The nanobody reviewed here covered a face of a TusA family sulfurtransferase, from the Cyanobacteriota/Melainabacteria group, where a strand rich in acidic and hydrophobic residues lies beside a helix bearing lysines and a phenylalanine. All structures and binding effects described below were computed, and none was measured.

Target sequence: MAALARFLGGSLLVADFELDLRGVACPMNFVKTRLFLDKIQEGDLVTVLLDGGEPVESVSESVVQDGHTLESKSEAAEGHFKLSIRKGRF

Starting nanobody: EVQLVESGGGLVQAGGFLRLSCELRGSISSNIFIAWFRQAPGKEREFVAGMIDDTIYGEFVKGRFTISRDNAKSTVYLQMSSLKPEDTAIYFCARERDTGGNIRNPDSYYWGRGTQVTVSS

Co-folded model of the target and the binder:
Amino acid sequence: MAALARFLGGSLLVADFELDLRGVACPMNFVKTRLFLDKIQEGDLVTVLLDGGEPVESVSESVVQDGHTLESKSEAAEGHFKLSIRKGRF
Amino acid sequence: EVQLVESGGGLVQAGGFLRLSCELRGSISSNIFIAWFRQAPGKEREFVAGMIDDTIYGEFVKGRFTISRDNAKSTVYLQMSSLKPEDTAIYFCARERDTGGNIRNPDSYYWGRGTQVTVSS
């Protein structure tokens, strides 16, 4: 299943974004994730690329605490992680 | 006054590549969201890619387009590869008017005039 969307001014369509935070240390990776989630609307999907270990764990916990849904967490071929985050209602 | 001037569009064969340029006159800031959008005939304008600082916000043309910038030249680029006929559109550069704006609100941006990209089969 793929959540595909296109930007439409005033649109009801769900968008699917990607945010590359590899090489970004805590807490800035969490700050940047939250700032981007604030720019999008409920139901939008963001896939965040993160280094393994503390970055992926911290961002995972933080987005759930902020009321978003973590739809997947997977390790990519090069050893980094991908988090798929669904924008929550808050 | 903020002005954005796109260039680099043109006619290209499928499978080809182009690099679009957006010169930001007035100022470029590492703290402001800068993005490329596109609008195909008969369709709504859609987000392509954006960046704040060194953080790249990729999106729907997965793996084929890359946004970048050169602060010394006050220029933002869109590197387009593996072009397909469905990439045919007018490509617009956009700069947020103020931080914290919603991506979906076109009134949140200063807009360039656009540059045409046409991909022949």

Numbering runs sequentially along each chain, with no antibody scheme. At the start, the binder's CDR2 met target K32 through D53 and T55, rested Y57 against L19 and F36, and paired the G58 backbone with that of E18. Binder F33, E96, G101 and I103 surrounded target K39, while R104 reached Q41 and D44. Framework residues touched target F7 and F17. All mutations were in the binder, and each trial was compared with the parent sequence, the best design up to that point.

## Trial 1

T55A/I56K/I103R/R104L came out behind in the prediction. The variant had no reliable pose, so its contacts are unknown. It gave up the side chains that hydrogen-bonded to target K32 and formed a salt bridge with D44. It also put a positive charge where isoleucine had lain against target F36, close to K39, a plausible mismatch.

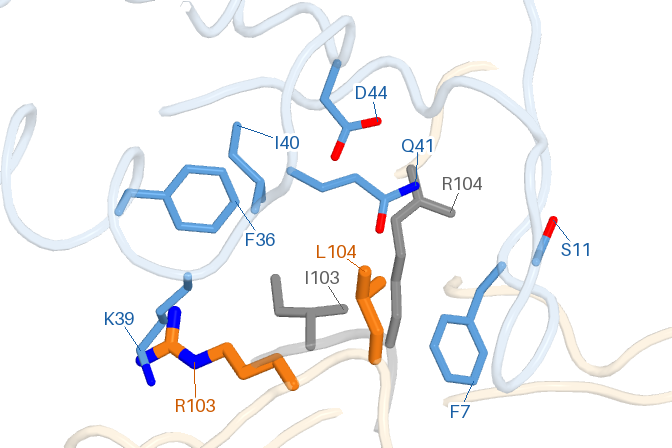
I103R/R104L laid onto the parent's pose near target F36, K39, Q41 and D44, with old side chains gray, new ones orange and target residues blue. These views use one predicted model apiece and draw its polar contacts as dashes; the discussion ignores those that don't recur across predictions.

## Trial 2

G100I/G101Q/R104F was less likely to bind, by the model, and could not be placed with confidence. Both glycines had lain by target K39, with G101 bonding to it through the backbone, and larger residues may have crowded that turn. Phenylalanine also could not reproduce the arginine's polar bonds to target Q41 and D44.

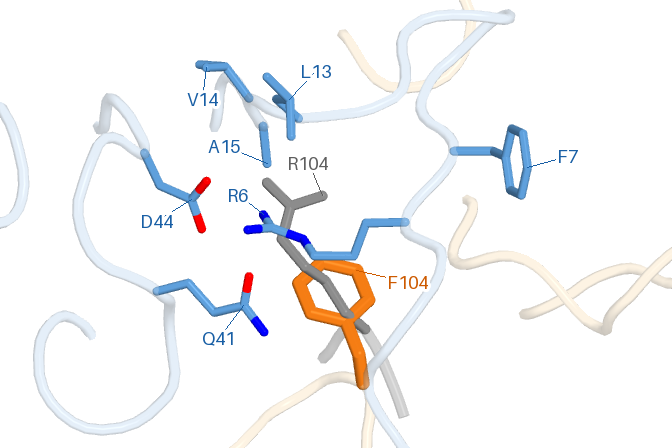
R104F beside target A15, Q41 and D44.

## Trial 3

T55K/I56F/R104N was predicted to be deleterious, again without a dependable pose. Lysine replaced a hydrogen-bond partner of target K32 with a like charge, and asparagine was shorter than the arginine that had reached target D44. I56 had only grazed the target, and its mutation could not be judged separately.

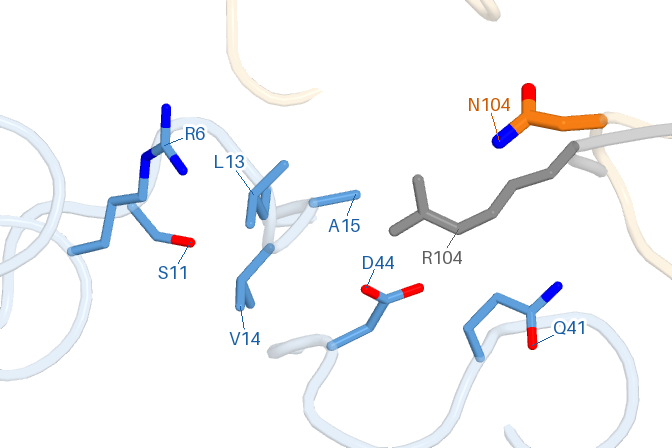
R104N near target A15, Q41 and D44.

## Trial 4

I56F/E59Q/R104H came out ahead in the prediction and became the parent sequence. The pose shifted. Binder Q59 settled against target F17, where glutamate had only skirted the acidic D16 and E18, so removing the charge may have eased repulsion. H104 exchanged the salt bridge with target D44 for a hydrogen bond and lay against I40 and Q41. F56 still made only glancing contact. Its presence in both this trial and trial 3 showed how much the accompanying mutations mattered.

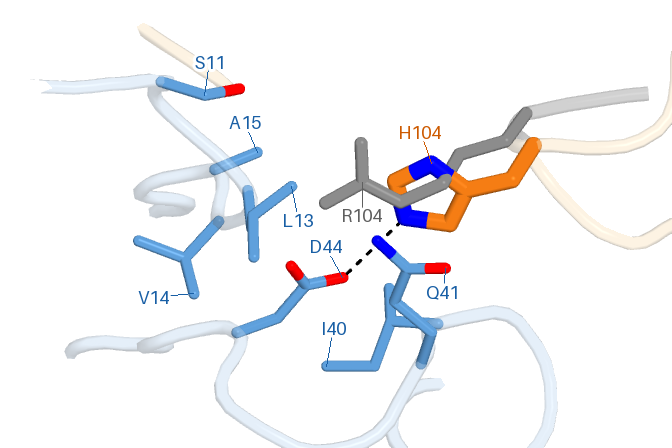
R104H with target I40, Q41 and D44.

## Trial 5

With Y57K/G58D/H104L, the design was far less likely to bind, by the model, and no trustworthy pose emerged. Lysine removed the ring that had covered target L19 and F36. Aspartate brought a negative charge to the position paired with target E18, probably an unwelcome one, and leucine could not hydrogen-bond to D44.

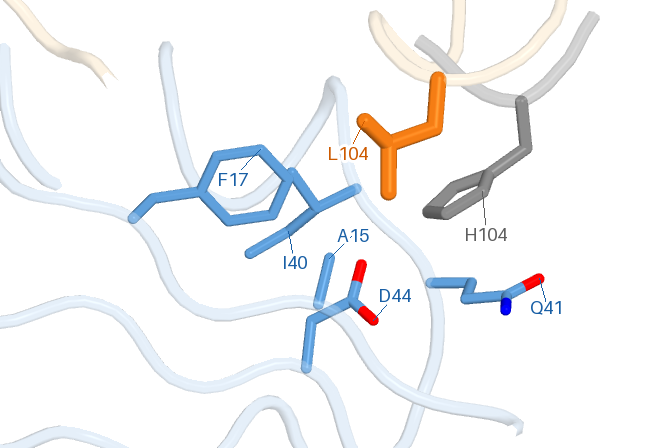
H104L laid onto the parent's pose beside target I40, Q41 and D44.

## Trial 6

The prediction put F33V/T55H/F56N behind the parent sequence, with its placement unresolved. Valine offered less surface than the CDR1 ring that had leaned on target K39, and histidine put a bulkier group where threonine had bonded to K32. F56 had scarcely touched the target, so the earlier contacts said little about that mutation.

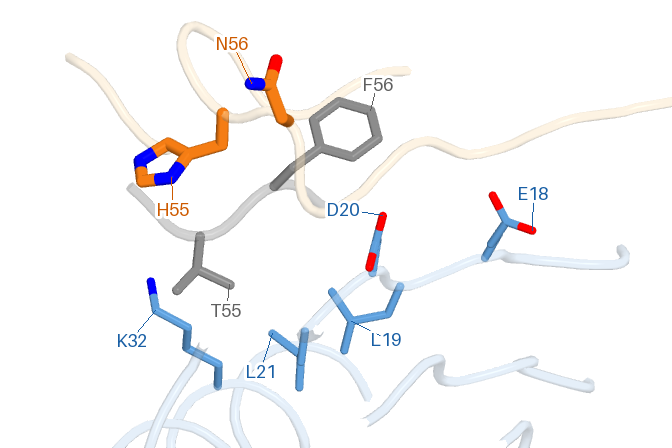
T55H/F56N near target E18, L19, D20 and K32.

## Trial 7

I52F/D54V/T55G was predicted to be strongly beneficial and was carried forward. The pose moved again. Where I52 had merely brushed target K39, F52 lay across L35, F36 and K39 on the helix. V54 met target K32 and F36, whereas the aspartate had had no stable partner. G55 gave up the hydrogen bond to K32, which was evidently dispensable in this combination.

The neighbors changed roles too. Binder F56 now nestled among target F17, L19, F36, I40 and V46, while Y57 left L19 and F36 and took over the backbone pairing with E18 from G58. Glycine's flexibility may have let the loop turn F56 into this hydrophobic pocket, though no mutation was tested alone.

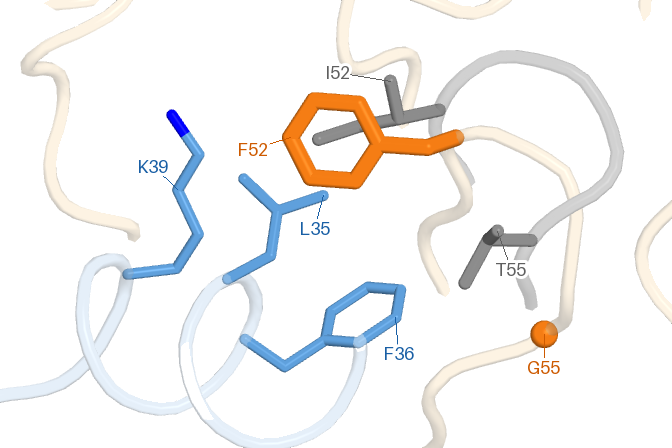
I52F/T55G with target L35, F36 and K39, the old binder laid onto the new pose.

## Trial 8

F33Y/Y57F/I103Y fell far behind in the prediction and yielded no credible pose. Binder F33 had rested on target F36 and K39, and I103 had fitted among F17, K39 and I40. An added hydroxyl or a larger ring may not have suited those close quarters. Y57 had bonded through its backbone, which phenylalanine could do equally well in principle.

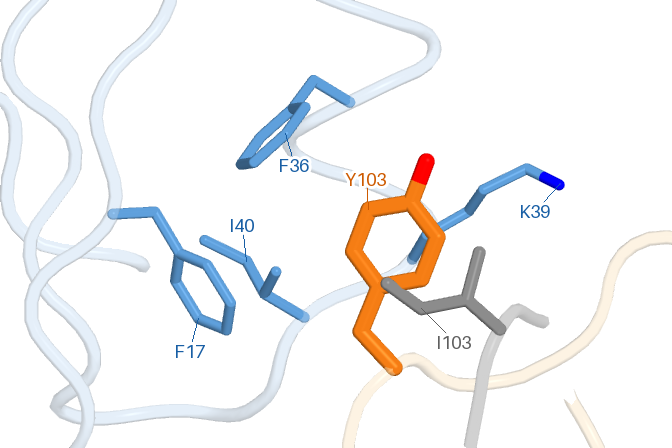
I103Y among target F17, F36, K39 and I40.

## Trial 9

F52L/V54I/G55L/E96T was predicted to be strongly deleterious, and the complex was too uncertain to read. The mutations took away the ring on the target helix, enlarged the valine beside K32 and F36, filled out the glycine and removed the acid paired with target K39. Any of these could have contributed.

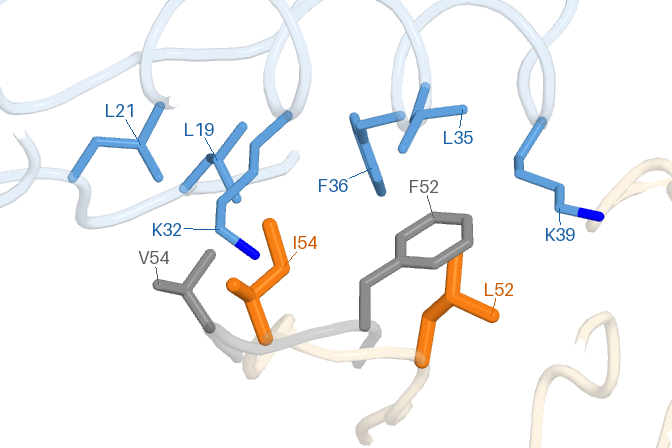
F52L/V54I near target K32, L35, F36 and K39.

## Trial 10

By the model, Y57K/I103F/H104F was much less likely to bind, and it found no convincing pose. As in trial 8, an aromatic ring replaced the isoleucine between target F17, K39 and I40, hinting at limited room. However, both trials also changed Y57, and this one removed the hydrogen-bond partner of target D44.

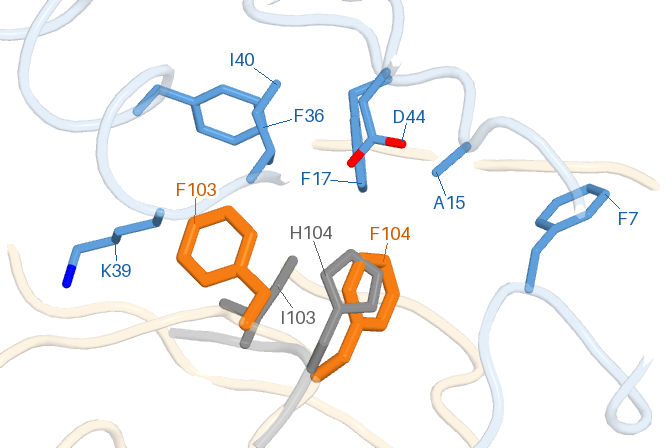
I103F/H104F beside target F17, K39, I40 and D44.

## Trial 11

F52I/F56I/Q59E came out far behind in the prediction. Binder I52 only grazed target K39, and I56 kept F17, L19 and F36 but no longer reached I40 or V46. E59 preserved the backbone pairing with target D16 while placing a like charge beside it. In CDR3, G101 lost its bond to target K39 and I103 its packing on K39 and I40. Poorer filling of the hydrophobic surface and charge repulsion were both likely costs.

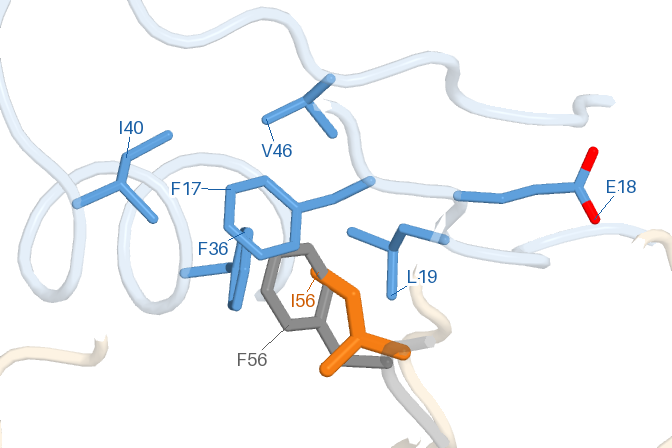
F56I with target F17, L19, F36, I40 and V46.

## Trial 12

For F33I/Q59F/H104Y, the predicted effect was strongly deleterious. Binder Y104 kept a hydrogen bond to target D44 and spread onto L8, A15 and F17, and F59 still paired with D16. But the pose shifted, I33 and V54 lost target F36, and F52 lost L35 and K39. The new contacts apparently did not compensate for a looser hold on the helix.

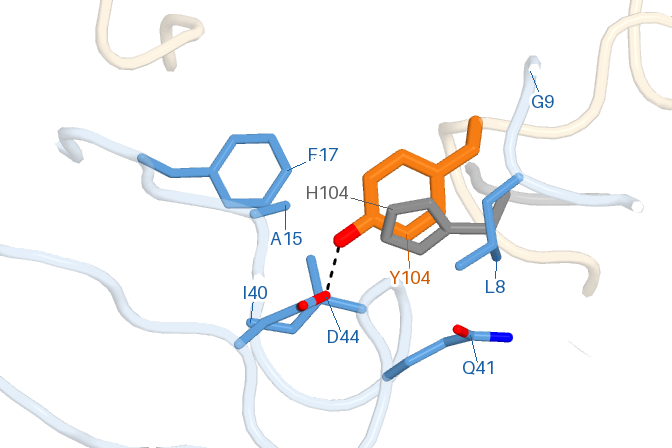
H104Y among target L8, A15, F17, Q41 and D44.

## Trial 13

F52L/F56I/G101S/H104L left the design far less likely to bind, by the model. Binder L52 had no lasting contact, and I56 retained only target F17 and F36. S101 lost the backbone bond to target K39, while L104 traded Q41 and D44 for F17. V54 picked up target L21. As in trial 11, aliphatic residues at 52 and 56 covered less than the rings had.

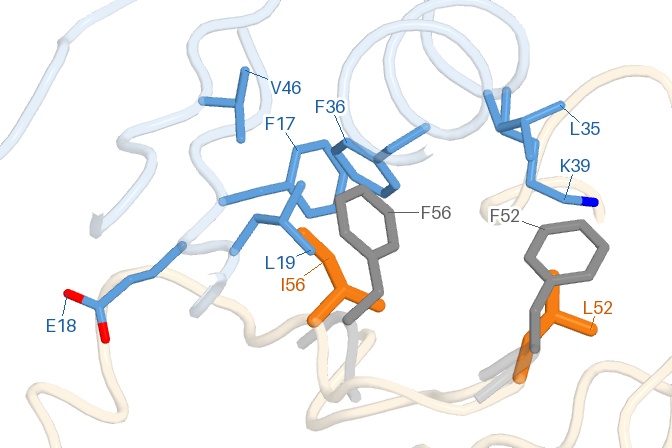
F52L/F56I near target F17, L19, L35, F36 and K39.

## Trial 14

Q59R/N102M/I103L was predicted to be neutral, and the parent sequence was kept. Binder R59 added a salt bridge with target D16 and a hydrogen bond to T47, M102 lay against D38 and K39, and L103 reproduced the isoleucine's contacts. H104 lost its hydrogen bond to target D44. Gains and losses may have cancelled, and that bond did not appear indispensable.

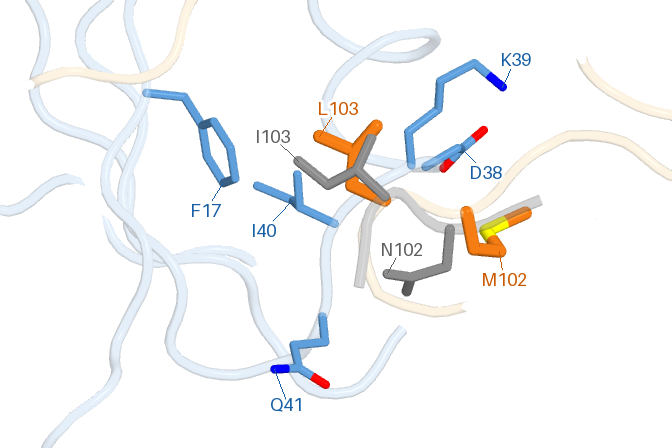
N102M/I103L beside target F17, D38, K39 and I40.

## Trial 15

F56W/G58L/H104G trailed far behind in the prediction, with no pose that could be trusted. Tryptophan may have been too large for the pocket around target F17, L19 and F36. Leucine added a nonpolar group near target D16 and F17, and glycine removed the side chain that had met Q41 and D44.

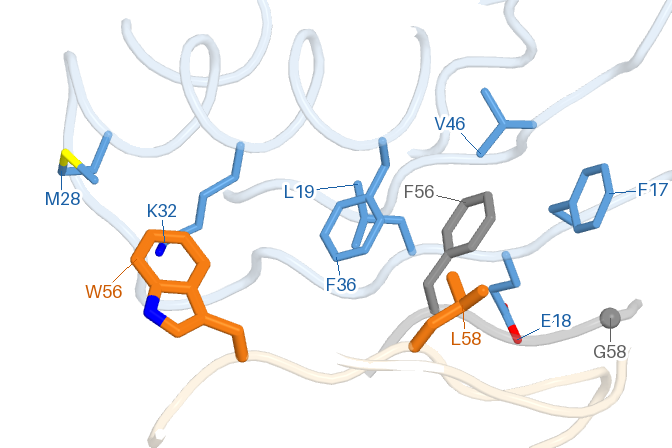
F56W/G58L laid onto the parent's pose near target F17, E18, L19 and F36.

## Trial 16

N31S/I34V/G58R/R97K was more likely to bind, by the model, and became the parent sequence. Where glycine had barely reached the target strand, R58 lay along A15 and F17, formed a salt bridge with D16 and hydrogen-bonded to its backbone. Binder Q59 gained packing and a hydrogen bond with target F17, H104 regained I40, and F52 lost L35. Positions 31, 34 and 97 had no stable target contact before or after. R58 was therefore the likeliest contributor, although indirect effects of the others could not be excluded.

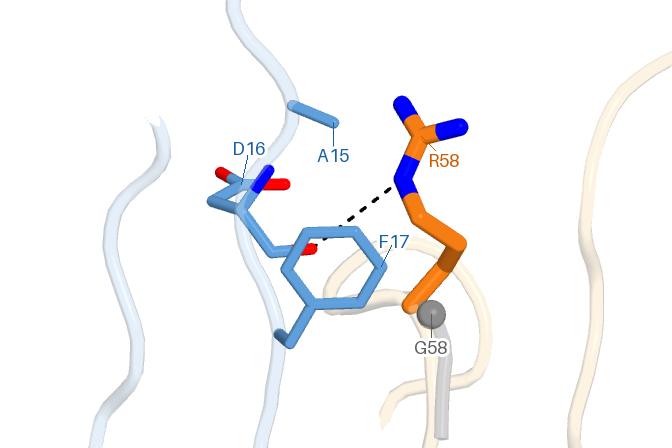
G58R against target A15, D16 and F17.

## Trial 17

The model rated F33Q/V54L/F56L/I103L much less likely to bind and gave it no clear placement. Two rings that had touched target F36 were replaced, including the one filling the pocket, while V54 had made only light contact. I103L had been tolerated in trial 14, which pointed toward the other mutations without settling the matter.

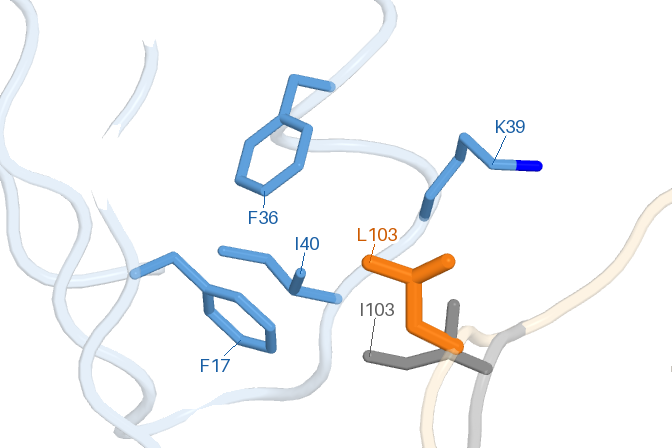
I103L among target F17, F36, K39 and I40.

## Trial 18

G55A/F56Y/N102Y/H104K was predicted to be strongly deleterious. Binder Y56 kept target L19 and F36 but lost F17, I40 and V46, and both F33 and F52 came away from F36. I103 exchanged target I40 for F36. These losses came despite Y102 lying on target K39, I40 and Q41, and K104 forming a salt bridge with D44. The hydroxyl may have suited the nonpolar pocket poorly, or A55, itself hardly in contact, may have altered the turn.

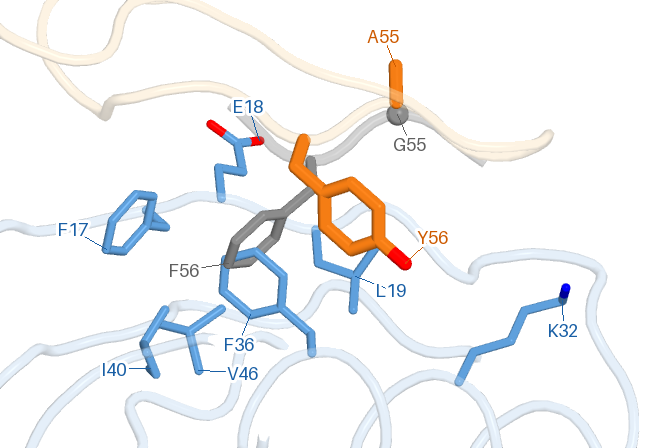
G55A/F56Y near target F17, L19, F36, I40 and V46.

## The resulting design

The best design came from trial 16 and carried the mutations of trials 4, 7 and 16: N31S/I34V/I52F/D54V/T55G/I56F/G58R/E59Q/R97K/R104H. It came out far ahead of the starting nanobody in the prediction, with a confidently modelled interface.

Final nanobody: EVQLVESGGGLVQAGGFLRLSCELRGSISSSIFVAWFRQAPGKEREFVAGMFDVGFYRQFVKGRFTISRDNAKSTVYLQMSSLKPEDTAIYFCAREKDTGGNIHNPDSYYWGRGTQVTVSS

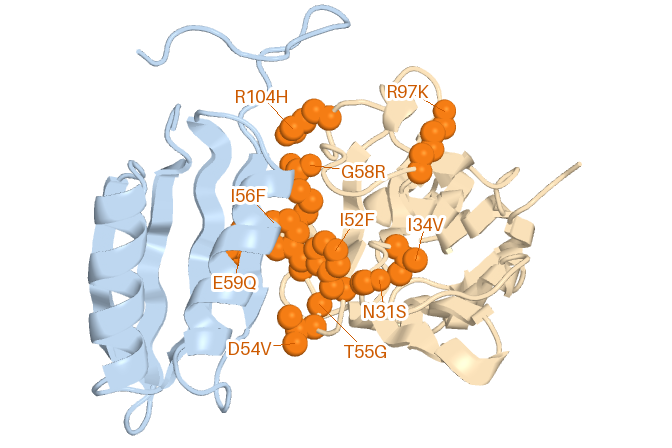
The whole final complex, with the target pale blue, the binder pale orange and side chains that differ from the start as orange spheres.

## What the predictions favor

The predictions favored phenylalanine at binder position 56, in the pocket formed by target F17, L19, F36, I40 and V46, with F33 and F52 against target F36 and K39. Once that arrangement had formed, every variant replacing one of these rings fell far behind, though always alongside other mutations. Glycine at 55 accompanied this fit, and isoleucine or leucine suited 103.

Along the target strand, the model favored backbone pairing from binder 57 and 59, arginine at 58 facing target D16, and glutamine or arginine at 59. On the helix, the best design retained salt bridges from binder D53 to target K32 and from E96 to K39, plus the G101 and I103 backbone bonds to K39. Histidine at 104, beside target Q41 and D44, was the only replacement there to appear in an improved design.

The predictions argued against acids at binder 58 or 59, aromatic rings at 103, and side chains in place of G55 or G101. They also gave little reward for extra contacts at the rim when the hydrophobic center was loosened.